# Designing a minibinder against a Thermocladium Roadblock/LAMTOR2 domain-containing protein

Target sequence: MQGSFSGSIKNYIDELMNNVSDIELVGLATSNGFPIAIQGRGSMDNINSKMVSAFIASIISDVNKNLKAANMGGDVESLTILTSNSQILLRRKGDLIIIIKAAVDADTNLLLYLINQDPF

Starting binder sequence: MKVKKFELTEENLERVKSFLVIIMAYVGGADGEFPLTEEDIDIIIDSYAEKNGYDPNLFRDFVKDAKKKGKNDDFIEDNLEYFKEFVEKRQQ

Predicted starting complex, target first:
């Protein structure tokens, strides 16, 4: 099976949200922290997209800064955050940041595969 | 400060793809729920152009052309080819 999603942003987000029930939020933001498209459901249905986008860009920027200060590597490509009740996956592709938030018990390997199957 | 031309190398075209996704999301009014504003796209363009040493007006003119032609955020490879043709024409 080909794991590709369509090139349109809406189709990419819709396919993830419709086909993976454990996903609570899928989004795209710029590396500067501007939202492009963010869709949530359940507890994430009314989330503040501007706040989420800015926070995620800040997290990536802070991790990059600290890695550089510690002489531990280059620019962040991917982050996986496990909280008490969720998984949050971030992937940077150039000027884009892709975010998936899912249930804590979601299949992490599946989510990692999917976040890397962007059509962008 | 002196700006450089956008060279149509495979490397530059690959690098610009993620930026074009952002541009075309603005042009097509992607999602409508959280649309980028004109102010937002100007900031994004200025930041990208400054980072890479390009003339920001290249990208502003591209945005204007894309809006006039009714382009959208469908299939990034078509939009990349369109961008390439726009740059070629502008540099002649």
């Amino acid at each position: 099976m080909q794991g590709s999603f369509s090139g349109s942003i809406k189709n990419y987000i819709d396919e993830l949200m419709n086909n993976v029930s454990d996903i609570e939020l899928v989004g795209l933001a710029t590396s500067n922290g501007f939202p492009i498209a963010i869709q949530g459901r359940g507890s994430m249905d009314n989330i503040n997209s501007k706040m989420v986008s800015a926070f995620i860009a800040s997290i990536i920027s802070d991790v990059n800064k600290n890695l550089k200060a510690a002489n531990m590597g280059g620019d962040v490509e991917s982050l996986t955050i496990l909280t008490s009740n969720s998984q949050i996956l971030l992937r940077r592709k150039g000027d884009l940041i892709i975010i998936i938030k899912a249930a804590v018990d979601a299949d992490t390997n599946l989510l990692l595969y999917l976040i890397n199957q962007d059509p962008f | 400060m002196k700006v450089k031309k956008f060279e149509l190398t495979e490397e530059n075209l690959e690098r610009v793809k993620s930026f074009l996704v952002i541009i075309m999301a603005y042009v097509g009014g992607a999602d409508g729920e959280f649309p980028l504003t004109e102010e937002d796209i100007d900031i994004i363009i200025d930041s990208y152009a400054e980072k890479n040493g390009y003339d920001p007006n290249l990208f502003r003119d591209f945005v204007k052309d894309a809006k006039k032609k009714g382009k959208n955020d469908d299939f990034i490879e078509d939009n990349l080819e369109y961008f390439k043709e726009f740059v070629e024409k502008r540099q002649q």

The starting binder meets the target with two helices. On the first, Ser18, Val21 and Ile22 cover a patch formed by target Thr30, Gly94, Asp95, Leu96 and Phe120. On the second, Asp40, Ile43 and Ile44 gather around target Phe34, Ser47 hydrogen-bonds to target Asn32, and Tyr48 and Lys51 meet target Asp95.

Every structure and effect here comes from a computed model of the interface, not from measurement. Each candidate is built on the best design so far and compared with it.

## Candidate 1

What happens when binder Ile22 to Leu is combined with Asp40 to Phe?

Prediction: The pair is computed to be strongly unfavorable. Ile22 originally rests against target Thr30, Asp95 and Leu96, and Asp40 against target Phe34. The altered binder cannot be placed reliably, and this candidate cannot separate the two effects. The starting design stays.

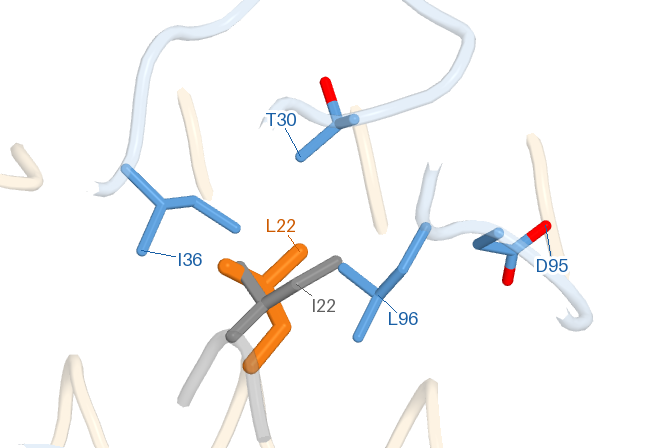
Ile22 to Leu near target Thr30, Ile36, Asp95 and Leu96, with the old side chain gray, the new one orange and target residues blue. Here and below, any dashes link polar atoms that lie close in one sampled model; the description keeps to bonds found in a majority of the models.

## Candidate 2

How does binder Ile22 to His fare?

Prediction: It is computed to be highly unfavorable, and no dependable bound arrangement emerges. A flat, polar ring probably makes a poor replacement for the hydrocarbon that sits against target Thr30 and Leu96.

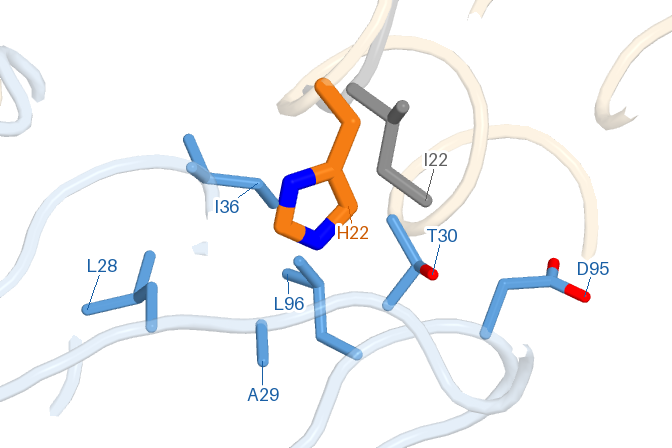
Ile22 to His, overlaid on the earlier pose, near target Thr30, Ile36, Asp95 and Leu96.

## Candidate 3

What follows from Phe19 to Tyr in the binder's first helix?

Prediction: The computed effect is very unfavorable. Phe19 only grazes target Asp95, and tyrosine adds just a hydroxyl, yet the binder's placement becomes uncertain. The contacts do not explain so large a change.

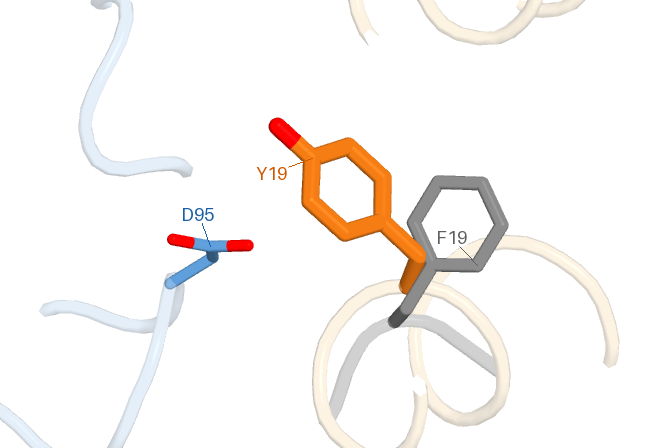
Phe19 to Tyr beside target Asp95.

## Candidate 4

What is the effect of binder Ser47 to Asn together with Phe75 to Thr?

Prediction: This combination is computed to be unfavorable. Ser47 hydrogen-bonds to target Asn32, whereas the longer asparagine hardly meets it. Loop position 75 trades a faint contact with target Ser8 for one with Phe5, and binder Ile76 gains packing against target Phe120. The lost hydrogen bond is a plausible cost, though neither substitution is tested alone.

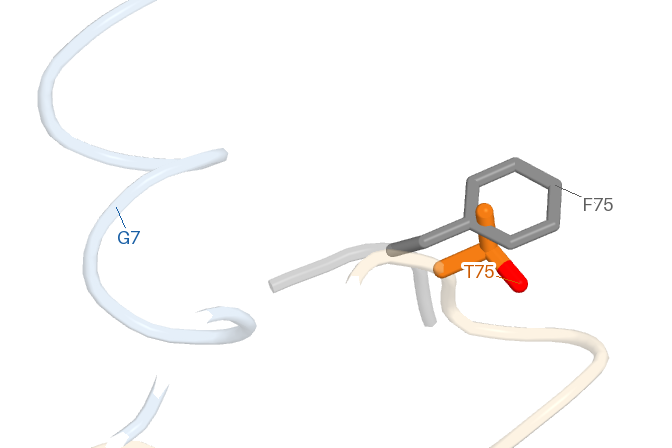
Phe75 to Thr near target Gly7.

## Candidate 5

What does binder Ile22 to Leu do by itself?

Prediction: Alone, it is computed to be strongly unfavorable, again leaving no reliable complex. This substitution could therefore account for the first candidate's result. Leucine matches isoleucine in size but branches farther from the backbone, suggesting that the patch at target Thr30, Asp95 and Leu96 is sensitive to shape as well as hydrophobicity.

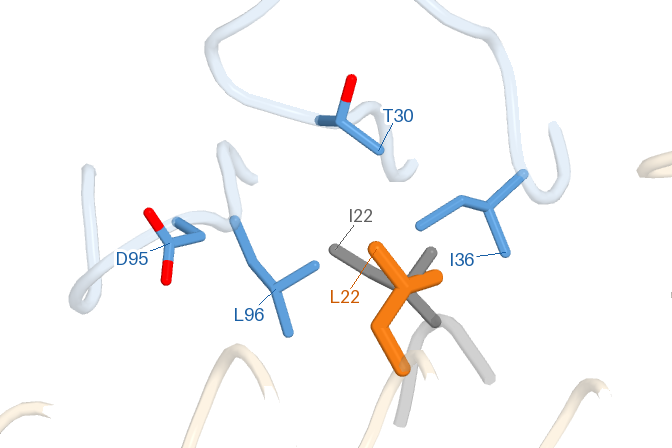
Ile22 to Leu among target Thr30, Ile36, Asp95 and Leu96.

## Candidate 6

How does the binder respond to Pro35 to Phe, in the loop between its first two helices?

Prediction: The substitution is computed to be favorable. Proline has no lasting contact with the target, while phenylalanine lies against target Pro35, Ile36, Ala37, Ile38 and Ser49 and forms a backbone hydrogen bond with Ile36. The ring offers a broad nonpolar surface, and replacing proline frees a backbone NH; both may help the loop settle along this target strand.

Elsewhere, binder Met24 gains contact with target Phe5, and binder Gly28 and Phe34 engage target Ser6. This becomes the best design so far, and Phe35 is carried forward.

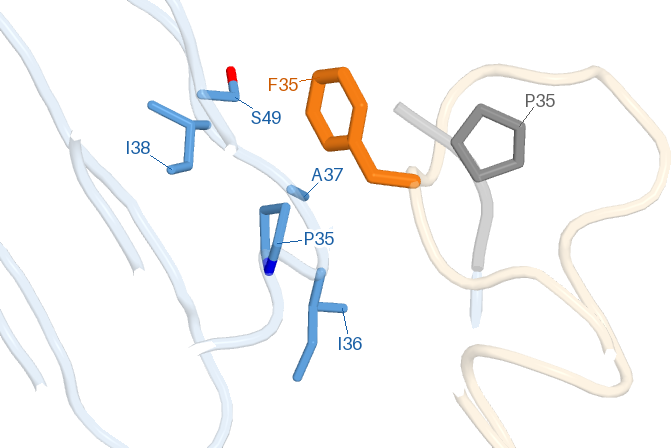
Binder Pro35 to Phe with target Pro35, Ile36, Ala37, Ile38 and Ser49.

## Candidate 7

What comes of Val21 to Ala and Ala25 to Glu, both in the binder's first helix?

Prediction: Together they are computed to be highly unfavorable, with no trustworthy placement. Val21 normally touches target Phe5, Leu96 and Phe120, while Ala25 skims target Phe5, Ile9 and Ile36. Alanine may leave a hollow in the first cluster, and glutamate may force a charge into the second. Neither is kept.

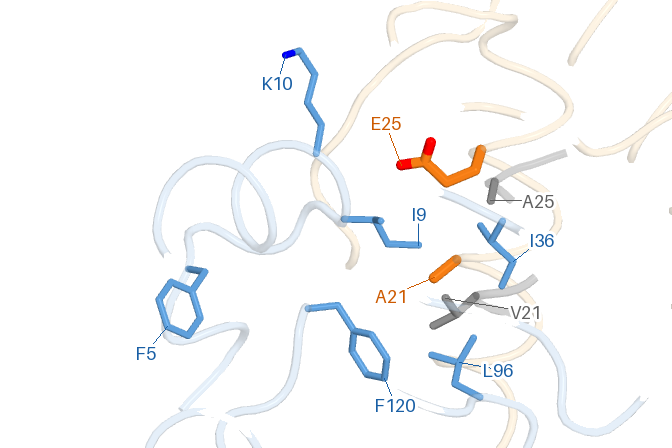
Val21 to Ala and Ala25 to Glu with target Phe5, Ile9, Lys10, Ile36, Leu96 and Phe120.

## Candidate 8

How do binder Ile44 to Val and Asp73 to Pro perform together?

Prediction: The pair is computed to be favorable. In the second helix, Val44 keeps the contact with target Phe34 and adds Thr30. Pro73 preserves the backbone hydrogen bond to target Phe5 and may stiffen its loop. New hydrogen bonds also link binder Asn72 to the backbone of target Phe5, and binder Ser18 to that of target Lys93. The credit cannot be divided, and both substitutions join Phe35 in the best design so far.

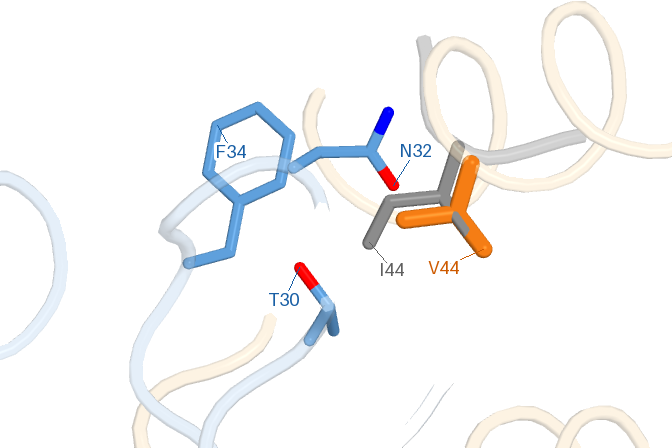
Ile44 to Val beside target Thr30, Asn32 and Phe34.

## Candidate 9

What results from Asn72 to Ile, next to the binder's new proline?

Prediction: An unfavorable effect is computed. Asn72 lies against target Phe5 and hydrogen-bonds to its backbone through both main chain and side chain. Isoleucine merely brushes target Gly3, Ser4 and Phe5. Exposed target backbone appears to call for a polar partner here, so asparagine stays.

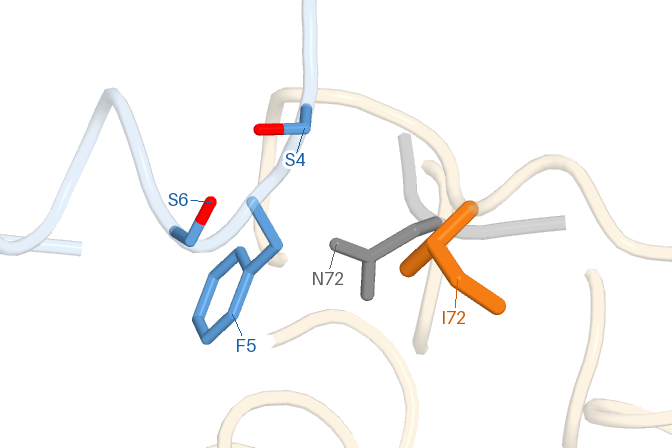
Asn72 to Ile alongside target Ser4, Phe5 and Ser6.

## Candidate 10

What does Asp40 to Trp do in the binder's second helix?

Prediction: It is computed to be unfavorable. Tryptophan retains aspartate's contact with target Phe34 and also reaches target Pro35 and Lys50. These contacts do not explain the decline, but they show that touching more of the target need not improve a design.

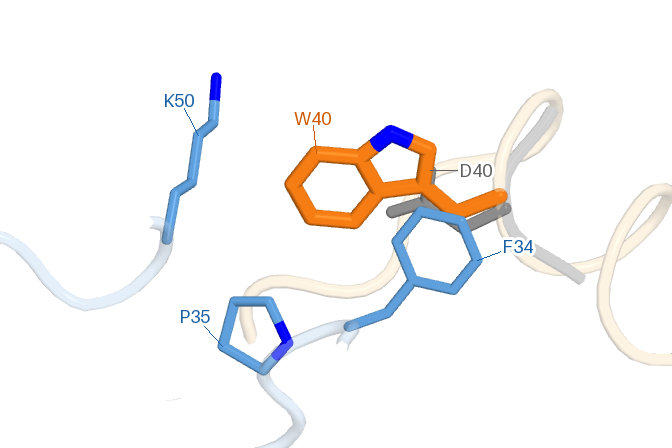
Asp40 to Trp near target Phe34, Pro35 and Lys50.

## Candidate 11

How does binder Lys51 to Met fare alongside Asp74 to Ser?

Prediction: The computed outcome is unfavorable. Uncharged methionine gives up the salt bridge to target Asp95 and finds no stable replacement. Ser74 keeps the loop's contacts with target Gly3, Ser4 and Ser8, adding a hydrogen bond to Gly3. Binder Phe19 gains a backbone hydrogen bond to target Asp95, while binder Ser18 loses its bond to target Lys93. The missing salt bridge is a likely cause, though it is not isolated.

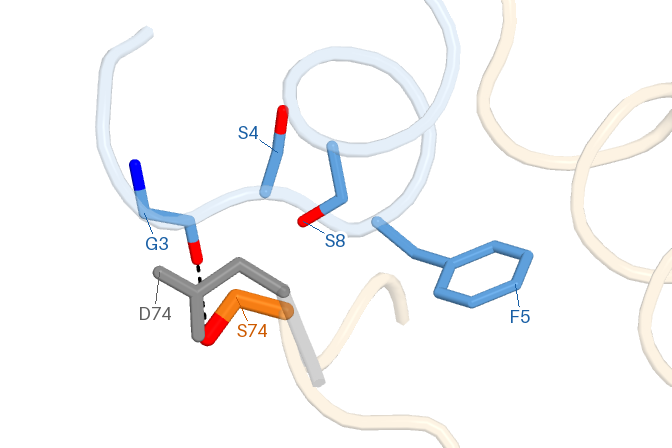
Asp74 to Ser with target Gly3, Ser4, Phe5 and Ser8.

## Candidate 12

What happens with binder Val21 to Asn plus Phe75 to Gln?

Prediction: These substitutions are computed to be strongly unfavorable. Asn21 still meets target Phe5 but loses Leu96 and Phe120, while position 75 remains marginal. Binder Ala25 gains contact with target Phe5, but Met24 loses it, and hydrogen bonds to target Lys93 and Ser6 disappear. Like the seventh candidate, this suggests a need for nonpolar bulk at position 21, although both carry a second change.

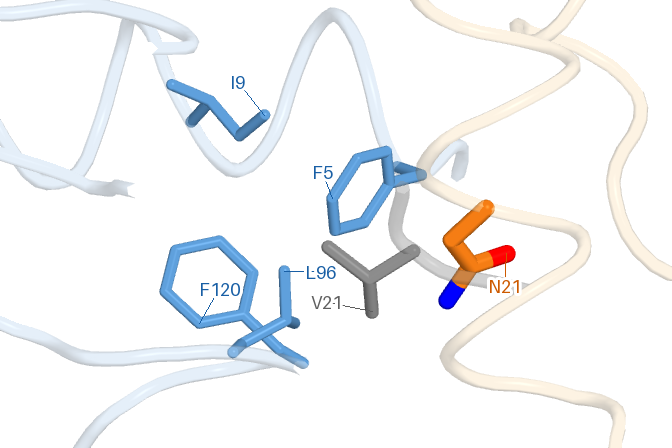
Val21 to Asn among target Phe5, Ile9, Leu96 and Phe120.

## Candidate 13

What is the effect of Ile43 to Gln and Lys51 to Arg in the binder's second helix?

Prediction: The candidate is computed to be unfavorable. Gln43 still touches target Phe34, and Arg51 maintains the salt bridge with target Asp95. However, binder Ser47 loses its hydrogen bond to target Asn32, and binder Asn72 its packing against target Phe5. The new side chains may shift the fit, or glutamine may suit an aromatic neighbor less well than isoleucine.

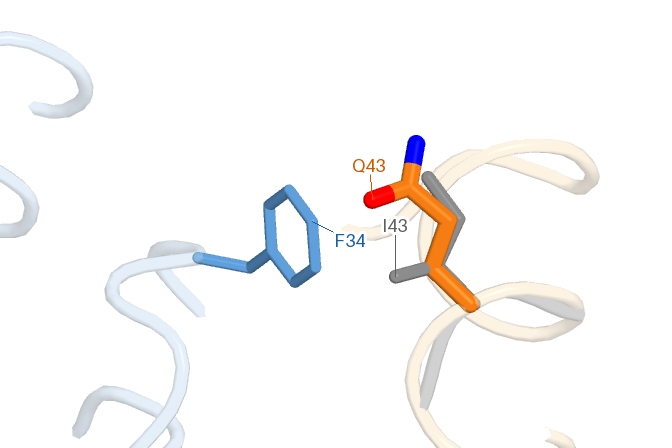
Ile43 to Gln beside target Phe34.

## Candidate 14

What follows from Phe34 to Thr and Leu36 to Ser, on either side of binder Phe35?

Prediction: A large unfavorable change is computed. Binder Phe34 spans target Ser6, Ile9, Ile36 and Ala37, and binder Leu36 also covers Ile36. Threonine scarcely reaches that residue, and serine makes no persistent contact. Binder Phe35 also loses target Ser49, and Val44 loses target Thr30. Two small polar side chains probably leave this largely hydrophobic surface poorly covered.

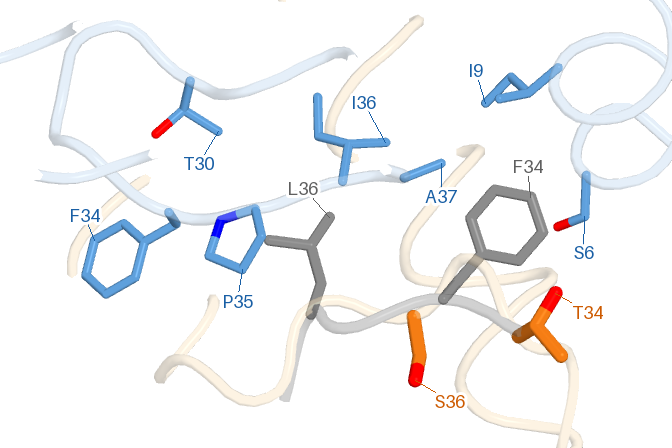
Binder Phe34 to Thr and Leu36 to Ser near target Ser6, Ile9, Ile36 and Ala37.

## Candidate 15

How does binder Phe35 to Ile compare with the best design so far?

Prediction: Isoleucine is computed to be unfavorable. It keeps the backbone hydrogen bond to target Ile36 and the contact with target Pro35, but loses Ala37, Ile38 and Ser49. The ring's reach thus seems to contribute something beyond backbone pairing.

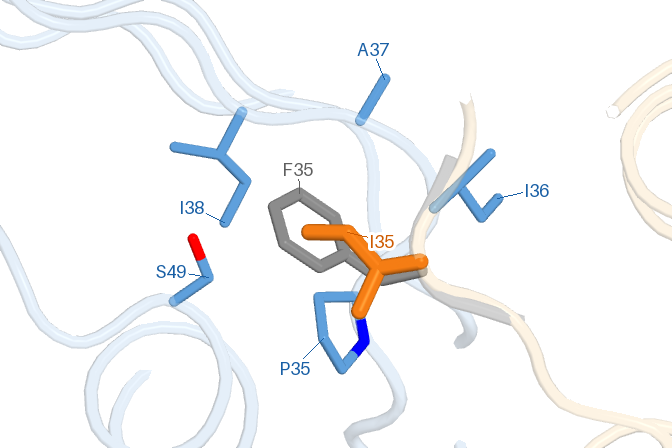
Binder Phe35 to Ile with target Pro35, Ile36, Ala37, Ile38 and Ser49.

## Candidate 16

What comes of pairing binder Phe35 to Asn with Asn72 to Asp?

Prediction: The pairing is computed to be very unfavorable. Like isoleucine, Asn35 retains only the contact with target Pro35 and the backbone bond to Ile36. Asp72 touches target Ser4 and Phe5 and keeps a hydrogen bond to Phe5, but their backbone pairing is gone. Binder Lys51 loses its salt bridge, Asp74 its bond to target Ser8, and Ile76 its contact with target Phe5. Disturbing both loops may loosen the wider interface, and neither substitution is kept.

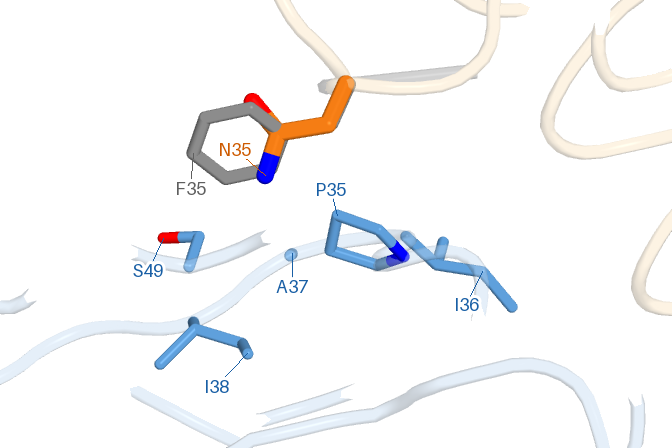
Binder Phe35 to Asn near target Pro35, Ile36, Ala37, Ile38 and Ser49.

## The final design and what the target wants

The overall best is the eighth candidate. It carries Pro35 to Phe, Ile44 to Val and Asp73 to Pro, and is computed to be far more favorable than the start, with a confidently modelled interface.

Final binder sequence: MKVKKFELTEENLERVKSFLVIIMAYVGGADGEFFLTEEDIDIVIDSYAEKNGYDPNLFRDFVKDAKKKGKNPDFIEDNLEYFKEFVEKRQQ

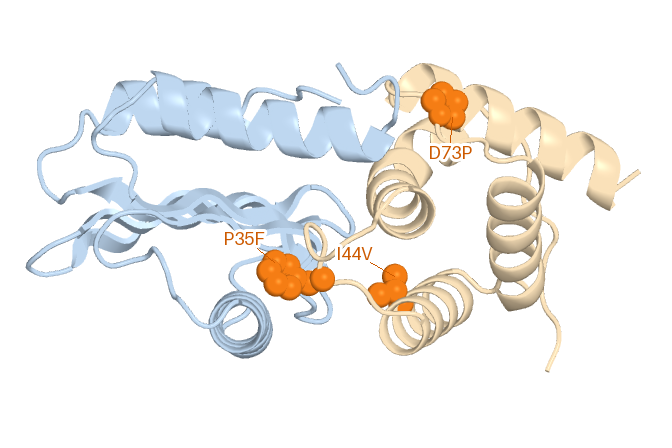
The final complex, with the target pale blue, the binder pale orange and side chains that differ from the start as orange spheres.

The predictions favor closely fitted nonpolar side chains on the binder's first helix: valine at 21 against target Phe5, Leu96 and Phe120, and isoleucine at 22 against target Thr30 and Leu96, with Ser18 supplying hydrogen bonds nearby. In the following loop, they favor an aromatic ring at 35, flanked by hydrophobic Phe34 and Leu36, with the backbone paired to target Ile36.

On the second helix, the preferred design sets nonpolar Ile43 and Val44 against target Phe34, small polar Ser47 against target Asn32, and positive Lys51 against target Asp95. Asn72, Pro73 and Asp74 hold the target's N-terminal stretch through backbone hydrogen bonds.

Single substitutions argue against leucine or histidine at binder position 22, tyrosine at 19, tryptophan at 40, and isoleucine at 35 or 72. With less certainty, paired substitutions argue against shrinking the hydrophobic residues at 21, 34 and 36, making them polar, or removing the charge at 51.